# Changing a nanobody against a YCII-related protein

The target is a YCII-related domain-containing protein from Propionibacteriales.

Target sequence: MQFLISVMGDETGTATPEELAATAEFNQRLEAAGQFVFVDGLAAPSTATVVDARGEAPVITDGPFLETKEYLAGFWIIEAPDRETALRLAAEGSKACNGVVEVRPFQTL

Starting nanobody, numbered sequentially along the chain: DVQLVESGGGLVQPGGSLRLSCAASESISGIEYLAWYRQGPGEQRELVAVINSEGDTYYADSVKGRFTISRDNAKNMVYLLMSNLRPEDTAVYYCNRGYPRPWGQGTQVTVSS

A model of the two together, with the target as the first chain:
Amino acid sequence: MQFLISVMGDETGTATPEELAATAEFNQRLEAAGQFVFVDGLAAPSTATVVDARGEAPVITDGPFLETKEYLAGFWIIEAPDRETALRLAAEGSKACNGVVEVRPFQTL
Amino acid sequence: DVQLVESGGGLVQPGGSLRLSCAASESISGIEYLAWYRQGPGEQRELVAVINSEGDTYYADSVKGRFTISRDNAKNMVYLLMSNLRPEDTAVYYCNRGYPRPWGQGTQVTVSS
């Protein structure tokens, strides 16, 4: 099963080098265990653009969809056999990046 | 994705110095962190050093005080200056973003008399 682990960030700025090192080591453990699918960090919300083309013409707005104090800063996509395993992995990721994470399963086909 | 190519390895005597280079295929100015790893004979790959976009650094205890990571965003380069080298520093050295991405070929560092 695949799960999205979303990292919630705020305007406190760049991750410390210690947090980056812990995250790198966690990513290596995921890879070694066959649990790694993808990971990346996102650029600041100020780089976002909202596009709504549901109407007659596209509406394009600079900035994030919602202006919030906390926002999606990065994510993992992991492979885990069940929800309990995914939560254990998410707890490791949360400690490593020193951030709050949200765990969501991908839609089952 | 940014391609990273390692170079600058070689044979060096104990106590010697060596500077490794990591050439990026694209701009690195927007990359939050870059790192050096190494893999010794029969060992797992280990993190050696990290540099974030602010220039703050982290070092593994085994290399702290002897190695210096740096980045030159204008040249799209990451460096690892290794000083006071020891036989246990013998490894293939890799540059990466700290995320598991396709690893390069690495550059061999051999510390031997």

All structures and binding effects described here are predicted by computer, and none has been measured in a laboratory.

## Design 1: Y33K + Y99T + R101I

Together, these changes leave predicted binding about the same. In the binder's CDR1, Lys33 keeps the tyrosine's contact with target Leu20 and adds a hydrogen bond to Thr23. In CDR3, Thr99 still meets target Asp40 but loses Val39, and uncharged Ile101 gives up the arginine's salt bridge to Asp40. Gains and losses may cancel, and the starting nanobody remains the current lead.

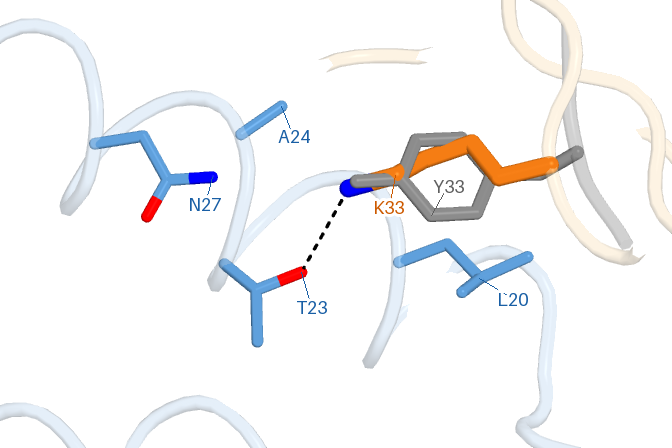
Y33K beside target Leu20, Thr23, Ala24 and Asn27, with the old side chain gray, the new one orange and target residues blue. Dashes in these pictures mark polar contacts in a single prediction; some don't hold up in repeat predictions, and the text doesn't count them.

## Design 2: Y99L

This single change is predicted to strengthen binding, making it the current lead. The binder's Tyr99 rests on the target's strand residues Val39 and Asp40, whereas leucine only grazes Val39. Elsewhere some contacts fade and others form, including a hydrogen bond from framework Tyr37 to target Gln28. Removing the bulky ring may let the rest of the binder settle more comfortably.

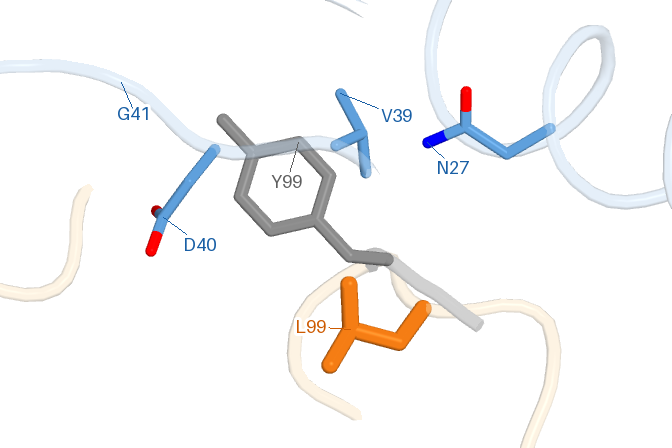
Y99L with target Asn27, Val39, Asp40 and Gly41.

## Design 3: E54D + Y58V + G98D

The result is a much poorer predicted binder, with no reliable placement on the target. In the current lead, CDR2's Glu54 hydrogen-bonds to target Thr14, Tyr58 covers Pro17 and Glu18, and the backbone of CDR3's Gly98 hydrogen-bonds to Asn27. Shortening the first two side chains and adding a charge at the third could each disturb these contacts. The changes are dropped.

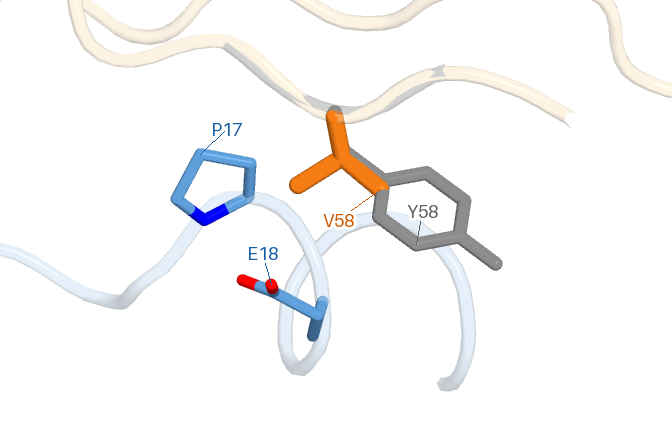
Y58V laid onto the current lead's pose, near target Pro17 and Glu18.

## Design 4: Y33D + T57L + R101K

This combination is expected to hurt badly and is set aside. The binder's Tyr33 spreads across the target's helical Leu20, Ala21 and Ala24, but aspartate reaches only Leu20, placing a charge by a nonpolar patch. Lys101 pairs with target Asp40 where the arginine pairs with Glu31, while position 57 still just brushes Pro17. The Tyr37 hydrogen bond to target Gln28 also disappears.

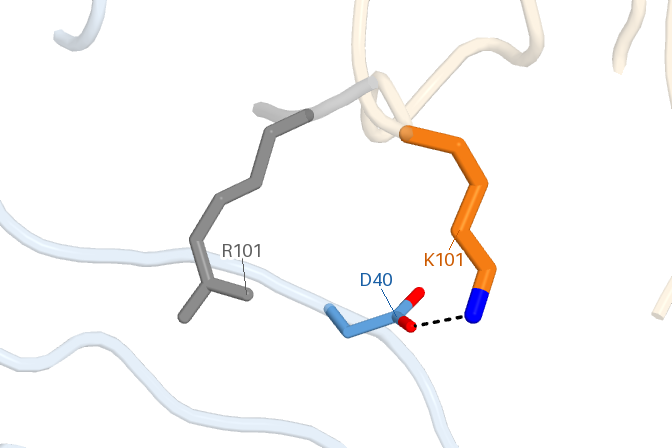
R101K near target Asp40, with the old binder laid onto the new pose.

## Design 5: D56N + Y58R + G98S

These changes are predicted to weaken binding sharply, and no dependable pose emerges. In the current lead, Asp56 and Tyr58 both lean on target Pro17. Aromatic rings stack well against proline, so losing the tyrosine may matter, as may the reduced backbone freedom at position 98. The effects cannot be separated, and the current lead stands.

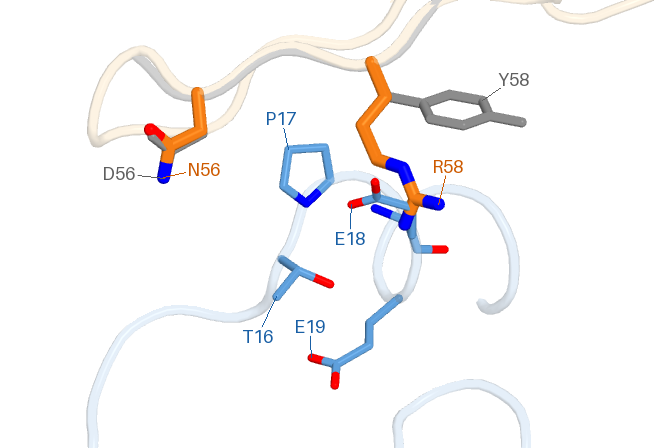
Y58R and D56N laid onto the current lead's pose, beside target Thr16, Pro17, Glu18 and Glu19.

## Design 6: D56N + R97K + P100Y

A large loss of binding is predicted, so nothing carries forward. Asn56 stays on target Pro17, but Lys97 fails to keep the arginine's salt bridge to Asp40. The binder's Pro100 nestles among target Asn27, Gln28, Glu31 and Phe36, whereas tyrosine lies against Asp40 instead. The whole pose shifts, suggesting that these CDR3 residues help hold the binder in position.

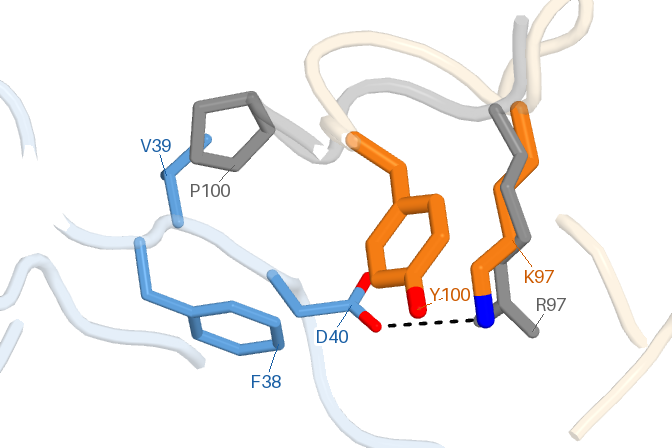
P100Y and R97K near target Phe38, Val39 and Asp40, with the old binder laid onto the new pose.

## Design 7: N52D + L99Y + P100G

The trio is predicted to destabilize the complex and is not kept. In CDR2, Asp52 loses the asparagine's hydrogen bond to the backbone of target Ala15. Tyr99 reaches target Leu20, Thr23, Val39 and Asp40, but Gly100 makes no lasting contact, and again the pose moves. Exchanging rigid proline for flexible glycine probably loosens the loop as well as removing its packing.

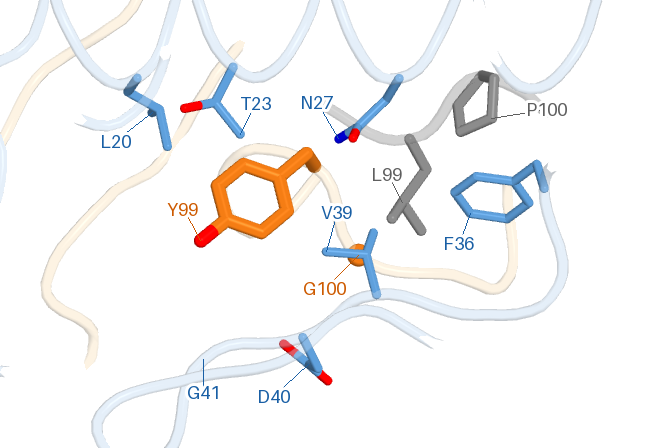
L99Y and P100G among target Leu20, Thr23, Asn27, Phe36, Val39, Asp40 and Gly41.

## Design 8: Y33G + Y58W + G98W

This is a better predicted binder, and it becomes the current lead. Gly33 nearly withdraws from target Leu20, while the new Trp98 covers Leu20 and Thr23. One reading is that removing the CDR1 ring makes room for a CDR3 ring on the same helical surface. Meanwhile, the broader Trp58 adds target Ala21 to the tyrosine's contacts with Pro17 and Glu18.

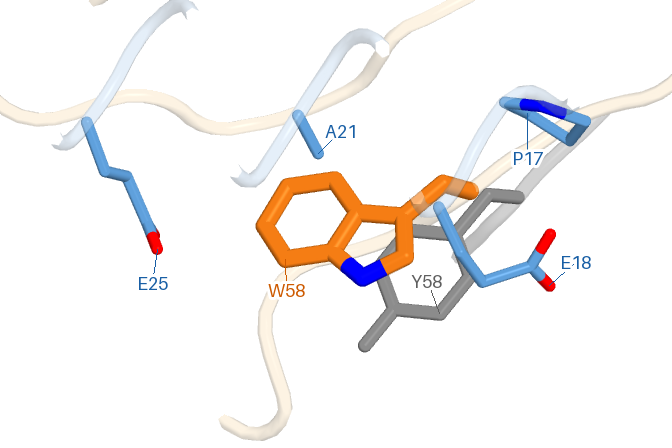
Y58W against target Pro17, Glu18, Ala21 and Glu25.

## Design 9: N52D + T57F + R101G

These changes are expected to help, and all three enter the current lead. Direct contacts do not explain the gain: Asp52 loses the hydrogen bond to target Ala15, Phe57 only skims Pro17, and Gly101 gives up a salt bridge to Asp40. However, the binder's framework engages further, with Gln44 on target Ala32 and Trp103 on Gln28 and Glu31. A more flexible CDR3 might permit that approach.

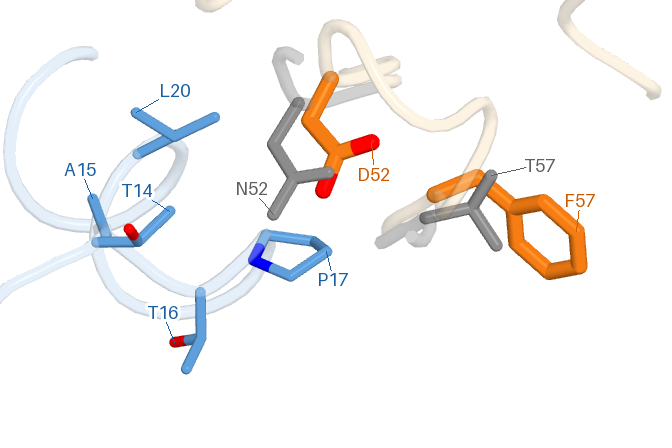
N52D and T57F near target Thr14, Ala15, Thr16, Pro17 and Leu20.

## Design 10: E32V + W98Y + L99S

Predicted binding hardly moves, and the current lead is retained. Val32 in CDR1 touches target Leu20 just as the glutamate does. Tyr98 preserves the tryptophan's packing on target Leu20 and Thr23 and its backbone hydrogen bond to Asn27. Ser99 keeps Val39 but loses Asp40. In this combination, a different aromatic at 98 and a small residue at 99 appear acceptable.

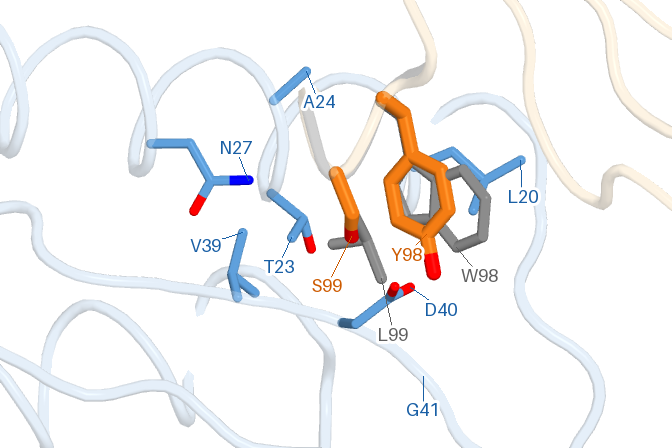
W98Y and L99S with target Leu20, Thr23, Ala24, Asn27, Val39, Asp40 and Gly41.

## Design 11: E32L + W58Y + W98G

This set is predicted to destabilize the complex severely and is discarded. Tyr58 meets the same target residues as tryptophan, but Gly98 leaves Leu20 and Thr23 uncovered, and Leu32 scarcely reaches Leu20. Framework Arg45 also loses its hydrogen bond to target Gln28 and salt bridge to Glu31. With Gly33 in place, the binder probably offers too little nonpolar surface to Leu20.

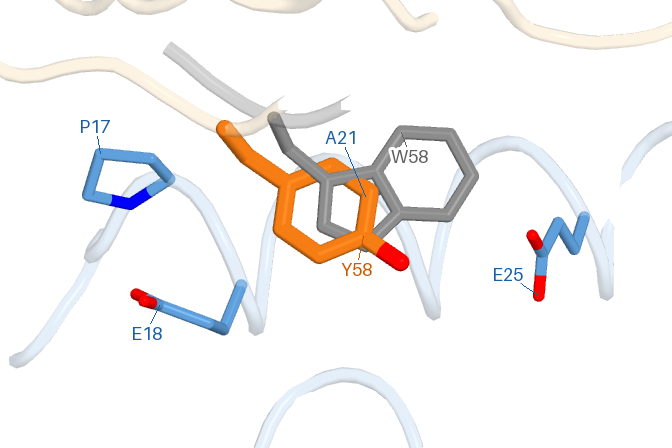
W58Y beside target Pro17, Glu18, Ala21 and Glu25.

## Design 12: G33P + D52S + W98F

Binding is predicted to weaken greatly, so the current lead holds. Pro33 packs against target Leu20, Phe98 covers Leu20, Thr23 and Ala24, and Ser52 remains marginal. Yet the backbone hydrogen bond from position 98 to target Asn27 vanishes, as does the binder's Glu32 contact with Leu20. Proline may force a different loop shape, although its effect is not isolated.

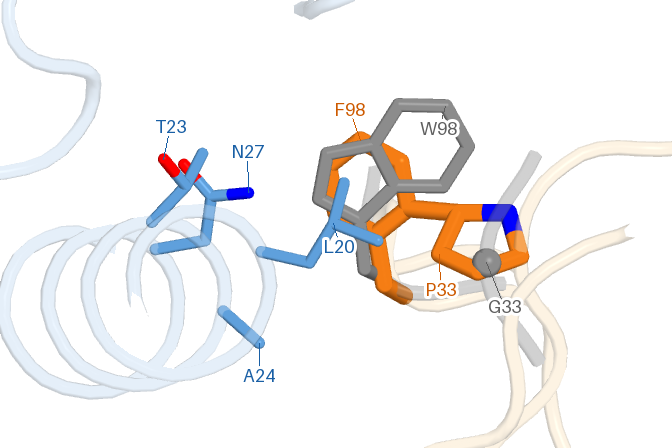
W98F and G33P near target Leu20, Thr23, Ala24 and Asn27.

## Design 13: W98G

On its own, this change is expected to hurt, and Trp98 stays. Glycine retains the backbone hydrogen bond to target Asn27 but cannot pack on Leu20 and Thr23. The binder's Arg45 also loses its salt bridge to target Glu31. The tryptophan side chain therefore contributes to predicted binding, probably by burying nonpolar surface and steadying the wider interface.

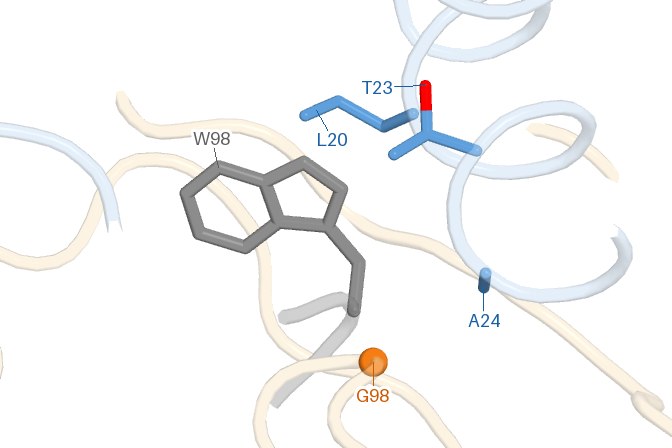
W98G with target Leu20, Thr23 and Ala24.

## Design 14: F57I

The predicted effect on binding is negligible, so Phe57 remains. Both side chains make only glancing contact with target Pro17. This CDR2 position seems to lie at the edge of the interface, where the shape of a nonpolar residue matters little.

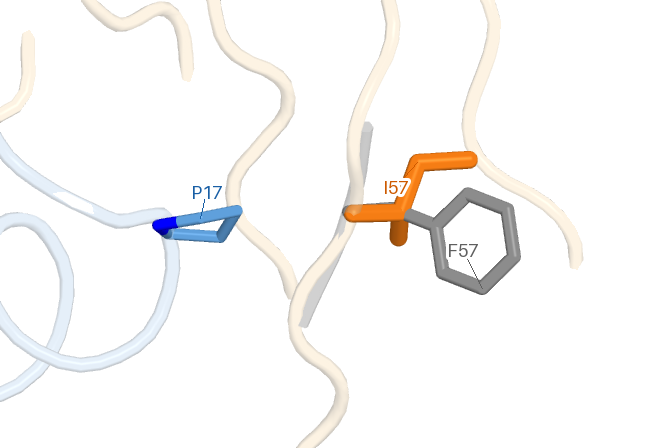
F57I near target Pro17.

## Design 15: G33S

Serine here makes a far poorer predicted binder and is not adopted. Like glycine, it hardly meets target Leu20, but other contacts disappear: binder Glu32 with Leu20, Tyr37 with Gln28, and Gln44 with Ala32. Earlier designs accommodate tyrosine or lysine at 33, so the preference probably depends on context. With Trp98 present, glycine may supply needed space or backbone freedom.

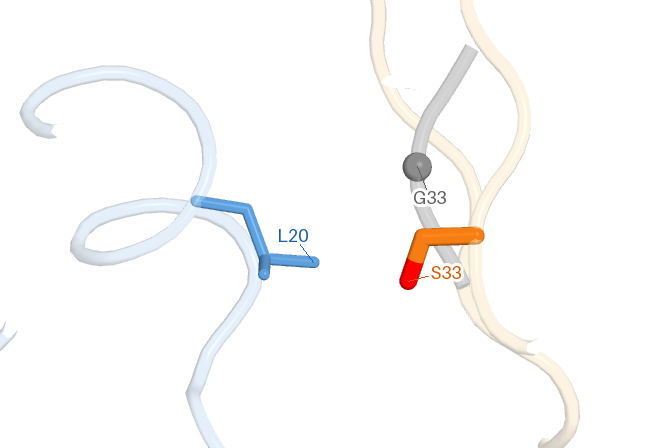
G33S beside target Leu20.

## Design 16: L99F

Phenylalanine is predicted to weaken binding substantially, and Leu99 is kept. The ring adds target Thr23 and Gly41 to leucine's contacts in this design, Val39 and Asp40. However, framework Gln44 and Trp103 lose their packing on the target. Much as Design 2 suggests, a ring here may prop the binder away from a better overall fit.

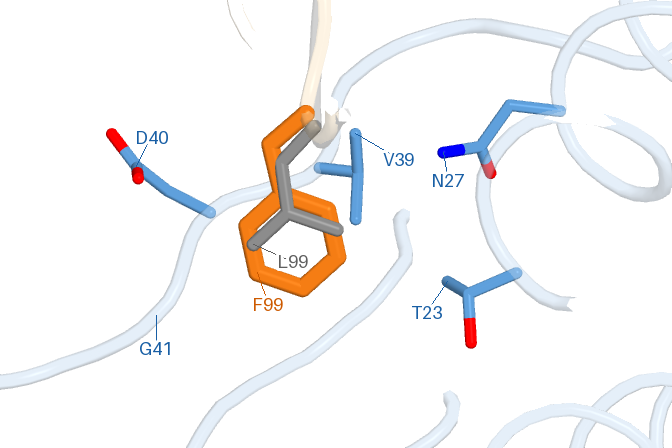
L99F among target Thr23, Asn27, Val39, Asp40 and Gly41.

## Design 17: G33S + D56E + R97H

This combination is expected to hurt considerably and is dropped. Glu56 maintains contact with target Pro17, but shorter, mostly neutral His97 cannot replace the arginine's salt bridge to Asp40. Binder Trp98 also loses its backbone hydrogen bond to target Asn27. Because G33S alone carries a large predicted penalty, the cost of the other changes is unclear.

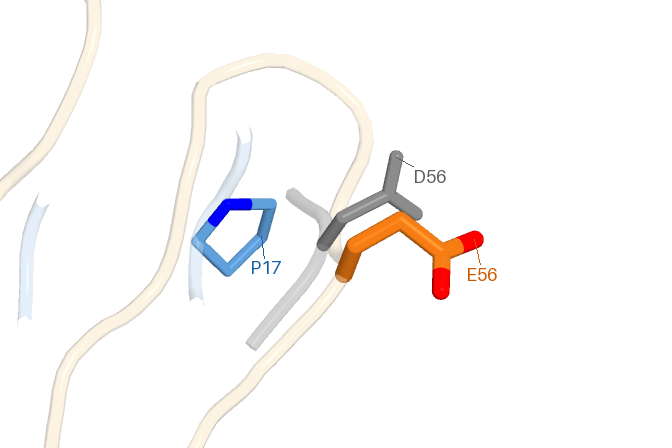
D56E next to target Pro17.

## Design 18: E32I + W58R + L99Y

The variant is a poorer predicted binder than the current lead, which stays in place. Ile32 still meets target Leu20, and Arg58 still lies along Pro17, Glu18 and Ala21. Tyr99 spreads onto target Thr23 and Gly41 while binder Trp103 loses its packing on Glu31. The resemblance to L99F points toward the ring at 99, without clearing the other changes.

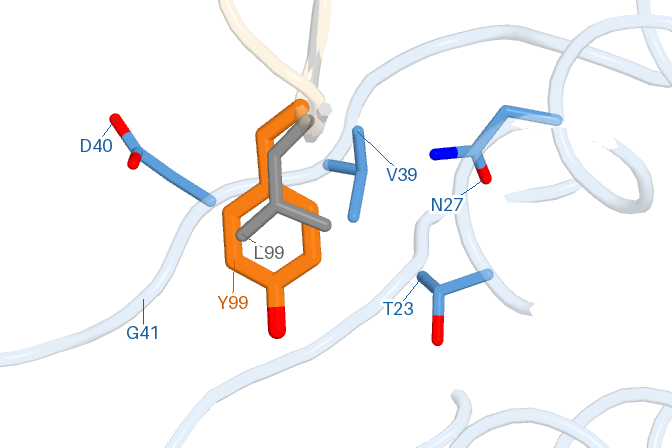
L99Y with target Thr23, Asn27, Val39, Asp40 and Gly41.

## Design 19: E32M + V50A + W98K

These changes are predicted to destabilize the complex drastically, leaving no trustworthy pose, and are not kept. In the current lead, Glu32, CDR2's Val50 and Trp98 all pack on target Leu20. Shrinking the valine and replacing the tryptophan with charged lysine probably dismantles that shared nonpolar contact.

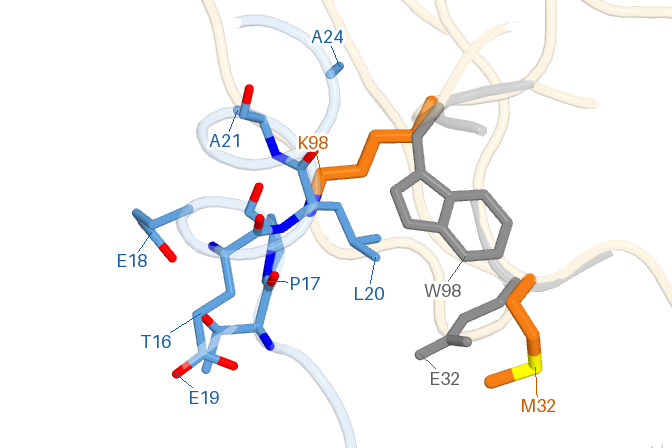
W98K and E32M laid onto the current lead's pose, near target Pro17, Leu20, Ala21 and Ala24.

## The best design and what the target favors

Design 9 is the best overall and a far better predicted binder than the start, with a confidently modelled interface. It carries Y33G + N52D + T57F + Y58W + G98W + Y99L + R101G.

Its sequence is: DVQLVESGGGLVQPGGSLRLSCAASESISGIEGLAWYRQGPGEQRELVAVIDSEGDFWYADSVKGRFTISRDNAKNMVYLLMSNLRPEDTAVYYCNRWLPGPWGQGTQVTVSS

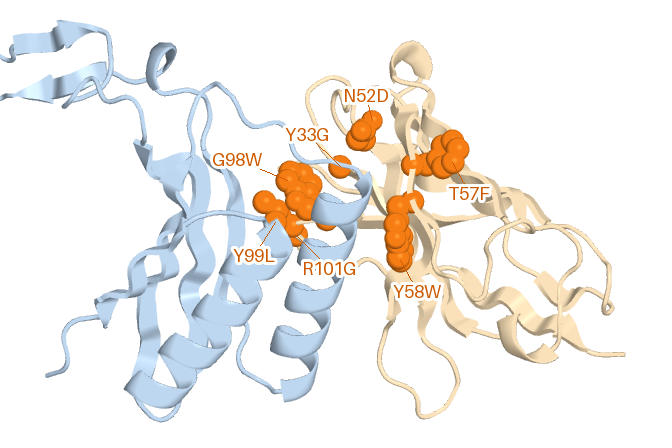
The whole final complex, with the target pale blue, the binder pale orange and side chains that differ from the start as orange spheres.

The predictions favor nonpolar cover for the target's helical surface. Binder position 98 suits tryptophan, or possibly tyrosine, over target Leu20 and Thr23, together with glycine at 33. An aromatic at 58 suits target Pro17, Glu18 and Ala21, with binder Val50 and Leu47 also packing on Ala21.

At the target's strand, they favor a non-aromatic residue such as leucine at binder position 99 and keeping Arg97 paired with target Asp40. Compact Pro100 fits against target Asn27 and Phe36. The framework takes part too, with Tyr37 on target Gln28, and Arg45 and Trp103 engaging Gln28 and Glu31. Binder positions 32 and 57 appear more forgiving, and 101 need not be charged.

The predictions argue against a ring at 99, stripping the ring from 98, or adding even serine at 33 once Trp98 is present. Replacing Arg97 or Pro100 also looks risky, though both are tested only in combination. Above all, they disfavor extra local contact that costs the fit of the rest of the binder.